Substitutions in a minibinder against an HMA domain-containing protein

The target is an HMA domain-containing protein from Actinomycetota: MNAKRQMKVGRETSEVTYIVLNMDSDHSETTVSDRLLANPGVDAVVVDLERKGVTVRGQHLDVLALRASIESVGYQAA

The starting design is an 85-residue minibinder: PSLRRYRRALERARTPEQVRAVLMHELQELIDDQREIRAEVEREIPDPEERREALLAVEALYQQVAEEILDAAEEAREEIRRRAQ

Here is the predicted structure of the unmutated complex.
């Protein structure tokens, strides 16, 4: 019997914001939003075209996978 | 050094459009810098778990810098509006 629990404390990310500069139309907003919503744990995507901000909300978000998703549809993110 | 240059450029801006141009240039430079750093992490850290932790640290650092860049631009726009009154 192993009573030692792994003391791996996972950090739950529930919100992350990316700056996406080449997003300049309703089409680009929809493309990015749809791709992000396809990721596990994503509940909502909010786009602010004036600030170029894309905020992803959900549970157990994988921020690196979300970045890769934005890049996969042709956009660059900070 | 780059934030000092950015802040000085914001001080010289006279219109909201000039602030926006300075802001967009700085954000593009930030994106480019982050891509270079992520590429270096990918090349230099062979262990997948260490690499992931380094990439997450890069994400957190650059998010903080982006917030500072955006805040400074908003302050500059507010100052321009105040002076126009």

The target site combines nonpolar surface (Ile19, Leu21, Val63, Leu64, Ala78) with charged side chains (Glu50, Arg51, Lys52, Asp62, Arg67), and the binder meets it with its second and third helices. All structures and binding outcomes here are computed, not measured. Each candidate is made from the running best, initially the starting design, and residues belong to the binder unless marked as the target's.

Is Gln28 to Val a gain-of-affinity substitution? No, it reduces predicted affinity. On the second helix, Gln28 rests against target Leu21 and hydrogen-bonds to target Gln76. Valine cannot make that bond and only grazes the leucine, losses that apparently outweigh a new contact between Leu70 and target Ile19.

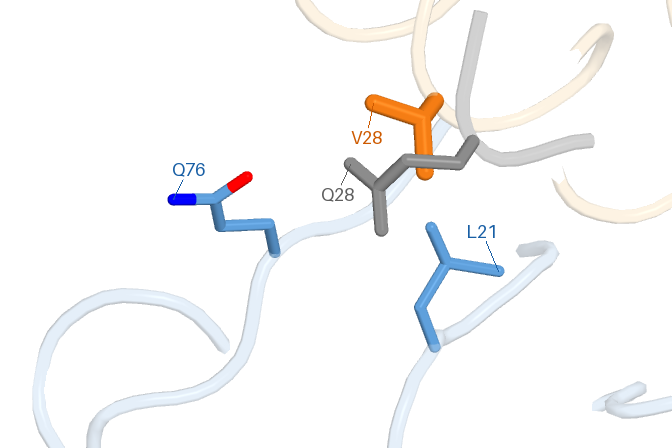
Gln28 to Val beside target Leu21 and Gln76, with the old side chain gray, the new one orange and target residues blue. In every panel, a dashed line is a polar contact in that particular model; only those that persist from model to model count as bonds in the text.

Where does a candidate with Gln28 to Trp, Glu59 to Lys and Glu74 to Lys land relative to the running best? Far below it, with no reliable binding arrangement predicted. Glu59, on the third helix, lies against target Leu64 and forms a salt bridge with target Arg67, which lysine would probably repel. Tryptophan also replaces the glutamine bonded to target Gln76, while Glu74 has no steady contact to lose. No single substitution can be blamed.

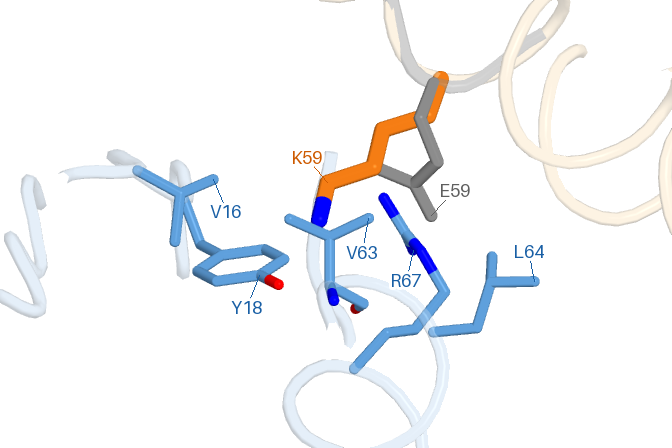
Glu59 to Lys, overlaid on the earlier pose near target Val63, Leu64 and Arg67.

Does combining Ile31 to Tyr, Gln34 to Arg and Arg35 to Glu improve binding? No, predicted binding is much worse, and the complex becomes uncertain. In the running best, Ile31 nestles among target Leu21, Gln76, Ala77 and Ala78, Gln34 touches target Ala78, and Arg35 skims target Gln76. A bulky, partly polar ring and altered charges may each disturb this stretch of the second helix.

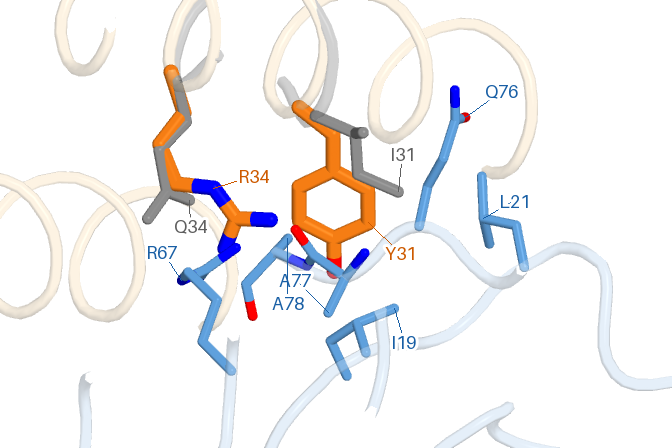
Ile31 to Tyr and Gln34 to Arg, overlaid on the earlier pose near target Leu21, Arg67, Gln76 and Ala78.

True or false: Leu27 to Ala, Arg38 to Lys and Arg77 to Asp together strengthen binding. True, predicted binding improves, and this candidate becomes the running best. Where Arg77 has no steady partner, Asp77 forms a salt bridge from the third helix to target Arg51, despite lying near target Glu50. Ala27 keeps leucine's contact with target Ile19 but leaves target Leu21, which Met24 now reaches. Lys38 stays near the like charge of target Arg67 without pressing against it. Elsewhere, Leu23 meets target Arg51, Gln34 hydrogen-bonds to target Arg67, and Arg20 is no longer close to target Lys52. Better charge matching plausibly contributes, but the credit belongs to the set.

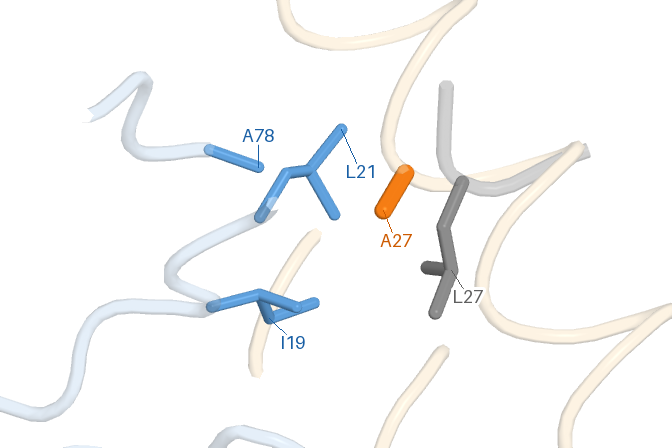
Leu27 to Ala beside target Ile19, Leu21 and Ala78.

Imagine a binder that differs from the running best only by Arg35 to Lys. How would its affinity compare? Predicted affinity is roughly unchanged, and the substitution is not kept. Arg35 now leans on target Gln76, whereas lysine keeps the charge but hardly reaches it, suggesting that this contact matters little.

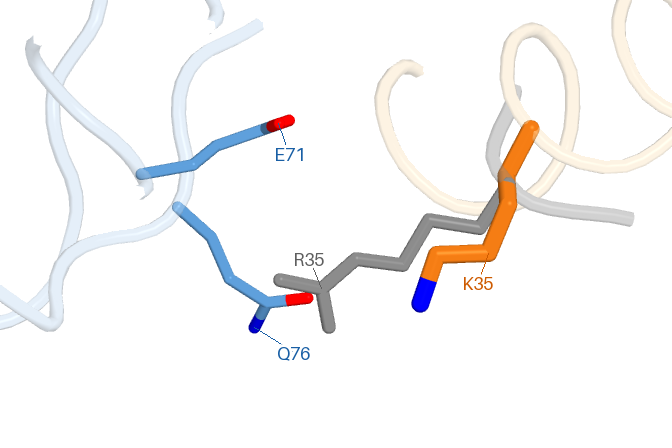
Arg35 to Lys beside target Glu71 and Gln76.

Is Ile31 to Met a gain-of-affinity substitution? Yes, predicted affinity improves, and Met31 joins the running best. Both side chains touch target Leu21, Gln76, Ala77 and Ala78, and Gln28 loses its contact with target Leu21, so the contacts alone do not explain the gain. Flexible, unbranched methionine may fit the same surface more comfortably.

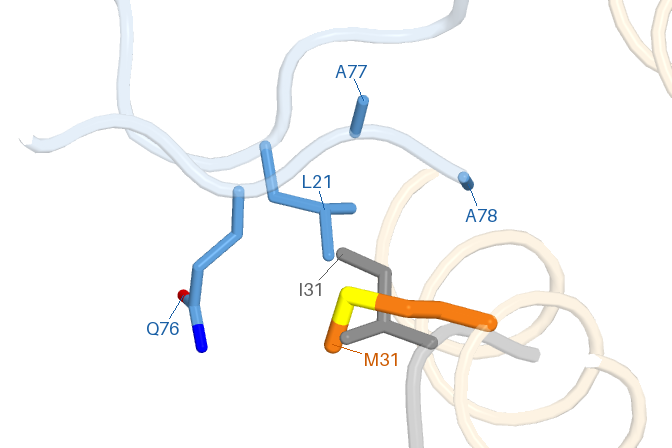
Ile31 to Met among target Leu21, Gln76, Ala77 and Ala78.

Where does a candidate with Met24 to Glu, Gln34 to Glu and Asp77 to Asn land? Far below the running best in predicted binding. Glu24 gains a salt bridge with target Lys52, and Glu34 turns the hydrogen bond with target Arg67 into another. However, position 24 gives up target Leu21, although Gln28 regains it, and both position 77 and Glu74 lose hold of target Arg51. The new ion pairs apparently cannot repay those losses.

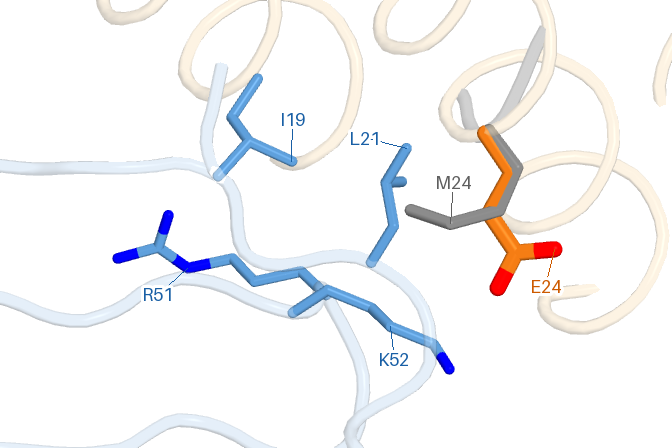
Met24 to Glu beside target Ile19, Leu21, Arg51 and Lys52.

Does Glu59 to Ile improve binding? No, it makes predicted binding much worse. Glutamate lies along target Val63, Leu64 and Arg67 and pairs with the arginine's charge, while isoleucine keeps only the leucine contact. The binder shifts, breaking the hydrogen bond from Gln34 to target Arg67 and the salt bridge from Arg52 to target Asp62. Glu59 seems to anchor this end of the interface.

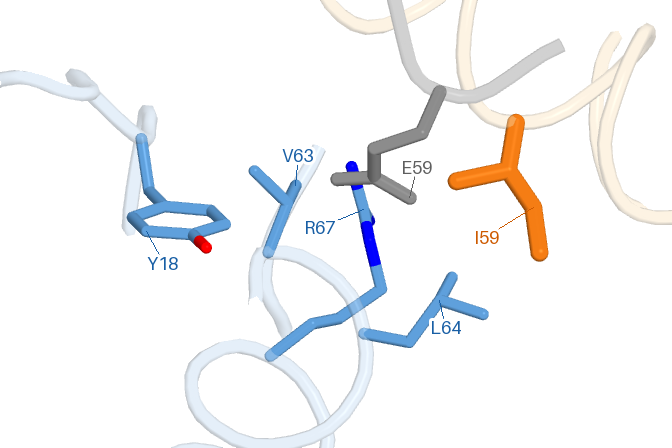
Glu59 to Ile beside target Tyr18, Val63, Leu64 and Arg67.

True or false: Leu23 to Phe strengthens binding. False; modelled binding gets weaker. On the second helix, the ring retains leucine's contact with target Arg51 and also reaches target Ile19. Yet Ile69 loses that same isoleucine, and Arg20 comes near the positive charge of target Lys52, so the extra bulk may unsettle its neighbors.

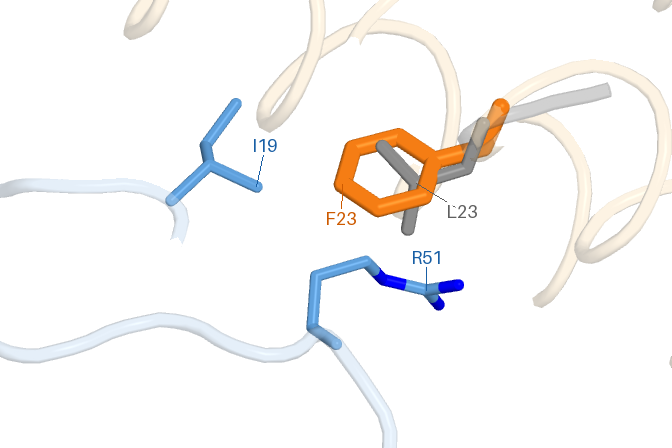
Leu23 to Phe beside target Ile19 and Arg51.

Imagine the running best with Arg20 to Lys, Glu53 to Ser and Glu59 to Leu. How would its affinity compare? It is predicted to be far lower, with no dependable placement on the target. Arg20 hydrogen-bonds to the backbone of target Glu50 in the running best, and Glu53 has no steady contact. Leucine cannot replace the salt bridge from Glu59 to target Arg67, a likely cause given the isoleucine result, though not one isolated here.

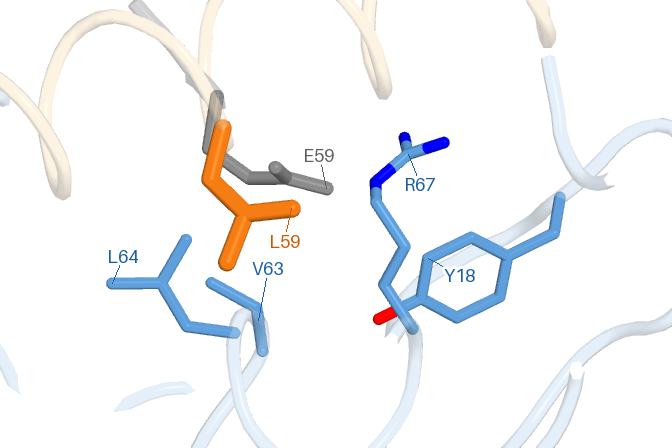
Glu59 to Leu, overlaid on the earlier pose near target Val63, Leu64 and Arg67.

Is Ala27 to Asn a gain-of-affinity substitution? No, predicted affinity falls sharply, and no convincing complex emerges. Ala27 sits against target Ile19. Size alone is an unlikely explanation, since the starting design accommodates leucine here. More probably, a polar amide is costly to bury against this nonpolar surface.

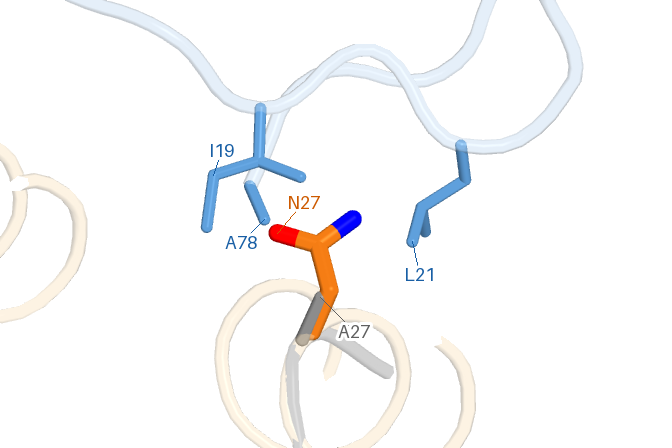
Ala27 to Asn, overlaid on the earlier pose near target Ile19, Leu21 and Ala78.

Where does a candidate with Met31 to Phe, Glu67 to Asp and Glu74 to Asp land? On par in predicted binding, so the running best stands. Phe31 covers the same residues as methionine, and position 67 still just brushes target Thr17. Asp74 forms a salt bridge with target Arg51, which also gains a backbone hydrogen bond from Ala73. These gains may be offset as Glu59 loses packing against target Arg67, Ile69 leaves target Ile19, and Arg20 approaches target Lys52.

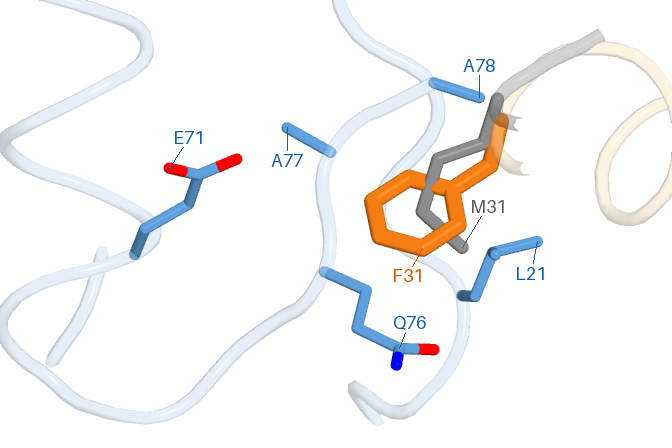
Met31 to Phe among target Leu21, Gln76, Ala77 and Ala78.

Does combining Arg52 to Leu, Ala60 to Glu and Leu70 to Ile improve binding? No, predicted binding is far worse, and the binder's position is unresolved. All three lie on the third helix, where Ala60 has no steady target contact. Leu52 cannot keep arginine's salt bridge with target Asp62, and isoleucine's different branching may spoil the fit of position 70 against target Ile19, Arg51 and Gly53. Their separate effects are unknown.

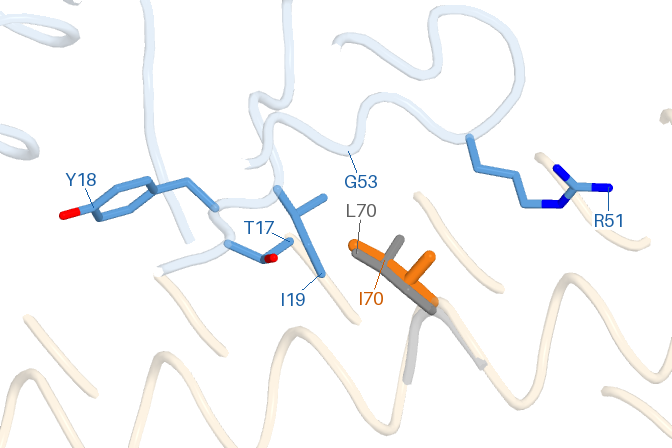
Leu70 to Ile, overlaid on the earlier pose near target Ile19, Arg51 and Gly53.

True or false: Asp77 to Gln strengthens binding. False; binding is predicted to weaken. Neutral glutamine only grazes target Glu50 and loses the salt bridge with target Arg51. This suggests that aspartate's attraction to the arginine is worth more than any repulsion from the neighboring glutamate.

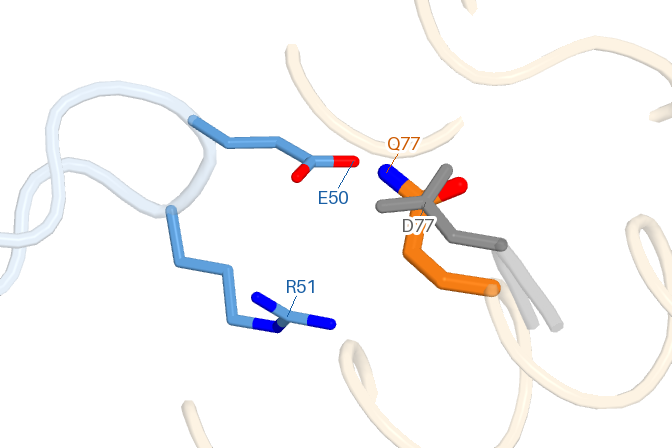
Asp77 to Gln beside target Glu50 and Arg51.

Imagine the running best with Leu23 to Phe, Ala54 to Leu and Glu74 to Ile. How would its affinity compare? Lower affinity is predicted. Position 23 trades target Arg51 for target Ile19, which Ile69 again loses, and Arg20 again nears target Lys52. Ile74 still touches target Arg51 but offers no opposite charge, and position 54 has no steady contact either way. The pattern resembles that of Phe23 alone, though the other substitutions may contribute.

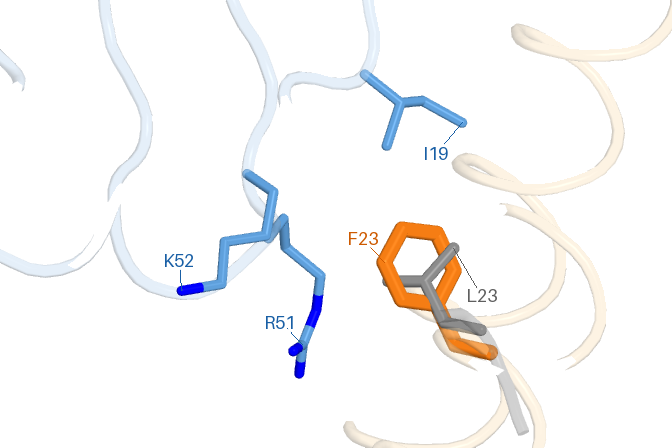
Leu23 to Phe beside target Ile19, Arg51 and Lys52.

Do Ala27 to Leu, Gln64 to Glu and Asp77 to Leu add up to a gain in affinity? No, predicted affinity drops steeply, leaving no trustworthy bound structure. Leu77 cannot form the salt bridge with target Arg51, Leu27 restores bulk beside target Ile19, and Glu64 puts a charge where glutamine touches target Met1. The lost bridge probably matters, but may not account for the whole drop.

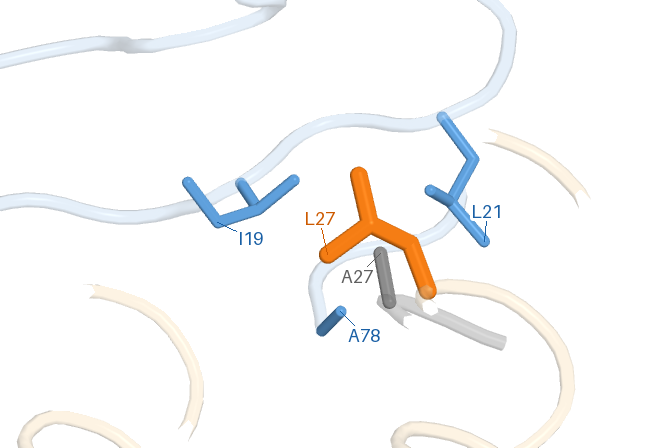
Ala27 to Leu, overlaid on the earlier pose near target Ile19, Leu21 and Ala78.

Where does the Glu59 to Trp candidate land? Far below the running best in predicted affinity. The ring contacts target Val16 and Val63 but abandons target Leu64 and the salt bridge with target Arg67. Gln63 also loses target Val16, and Met31 loses target Ala77. As with isoleucine, nonpolar bulk appears a poor replacement for this acid.

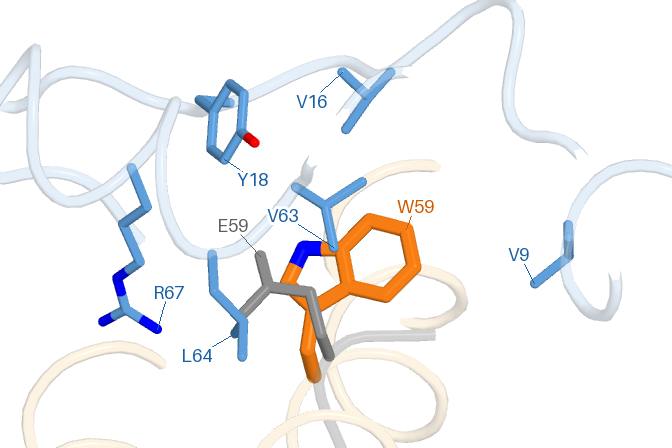
Glu59 to Trp near target Val16, Val63, Leu64 and Arg67.

Does Glu68 to Gln improve binding? No, it is predicted to be roughly neutral and is not carried forward. Neither side chain makes steady contact with the target from this third-helix position, which probably explains why removing the charge matters so little.

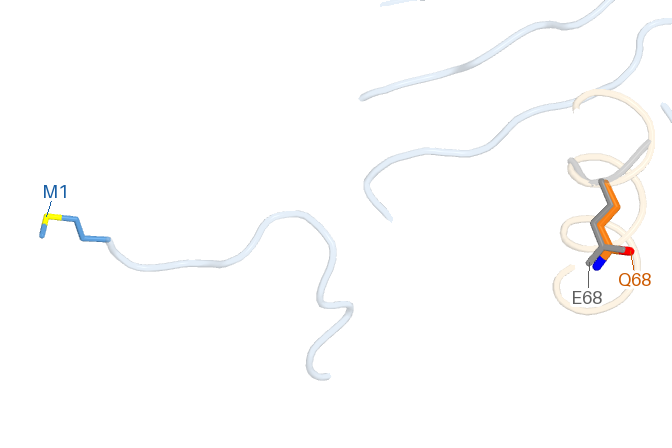
Glu68 to Gln, shown with target Met1.

True or false: Glu67 to Gln strengthens binding. False; predicted binding is essentially unchanged, and Glu67 stays. Glutamine hydrogen-bonds to target Thr17, which glutamate scarcely touches. The new bond may simply replace one with water, bringing little net benefit.

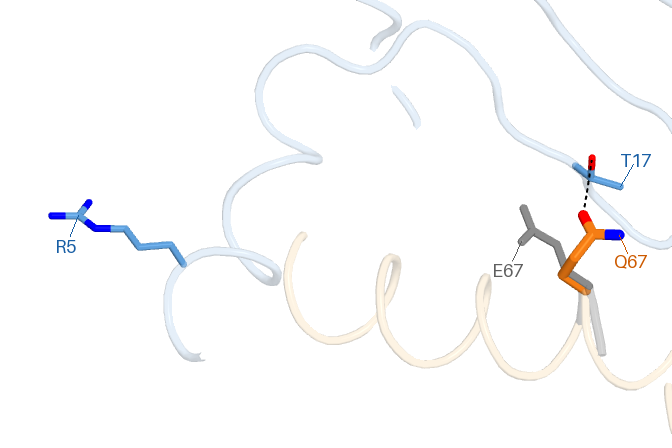
Glu67 to Gln near target Arg5 and Thr17.

The best design overall carries Leu27 to Ala, Ile31 to Met, Arg38 to Lys and Arg77 to Asp. It has a confidently modelled interface and is predicted to bind far better than the start.

Its sequence is: PSLRRYRRALERARTPEQVRAVLMHEAQELMDDQREIKAEVEREIPDPEERREALLAVEALYQQVAEEILDAAEEADEEIRRRAQ

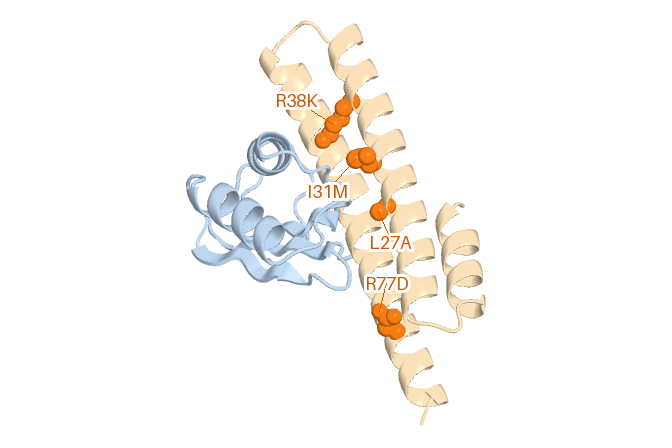
The whole final complex, with the target pale blue, the binder pale orange and side chains that differ from the start as orange spheres.

Against this target, the predictions favor a nonpolar center flanked by matched charges. Ala27, Ala66, Ile69 and Leu70 cover target Ile19, Met24 meets target Leu21, and Met31 spans that leucine and target Gln76 to Ala78. Position 27 appears to suit a small nonpolar side chain, position 31 prefers methionine to isoleucine, and position 23 prefers leucine to phenylalanine. On one flank, the predictions favor glutamate at 59 facing target Arg67, accompanied by a hydrogen bond from Gln34 and by Arg52 pairing with target Asp62. On the other, they favor an acid at 77 facing target Arg51.

The same predictions argue against hydrophobic replacements for Glu59, neutralizing Asp77, placing asparagine at 27 or shortening Gln28 to valine. Added hydrogen bonds and salt bridges do not reliably raise predicted affinity, especially when existing contacts are lost along the way.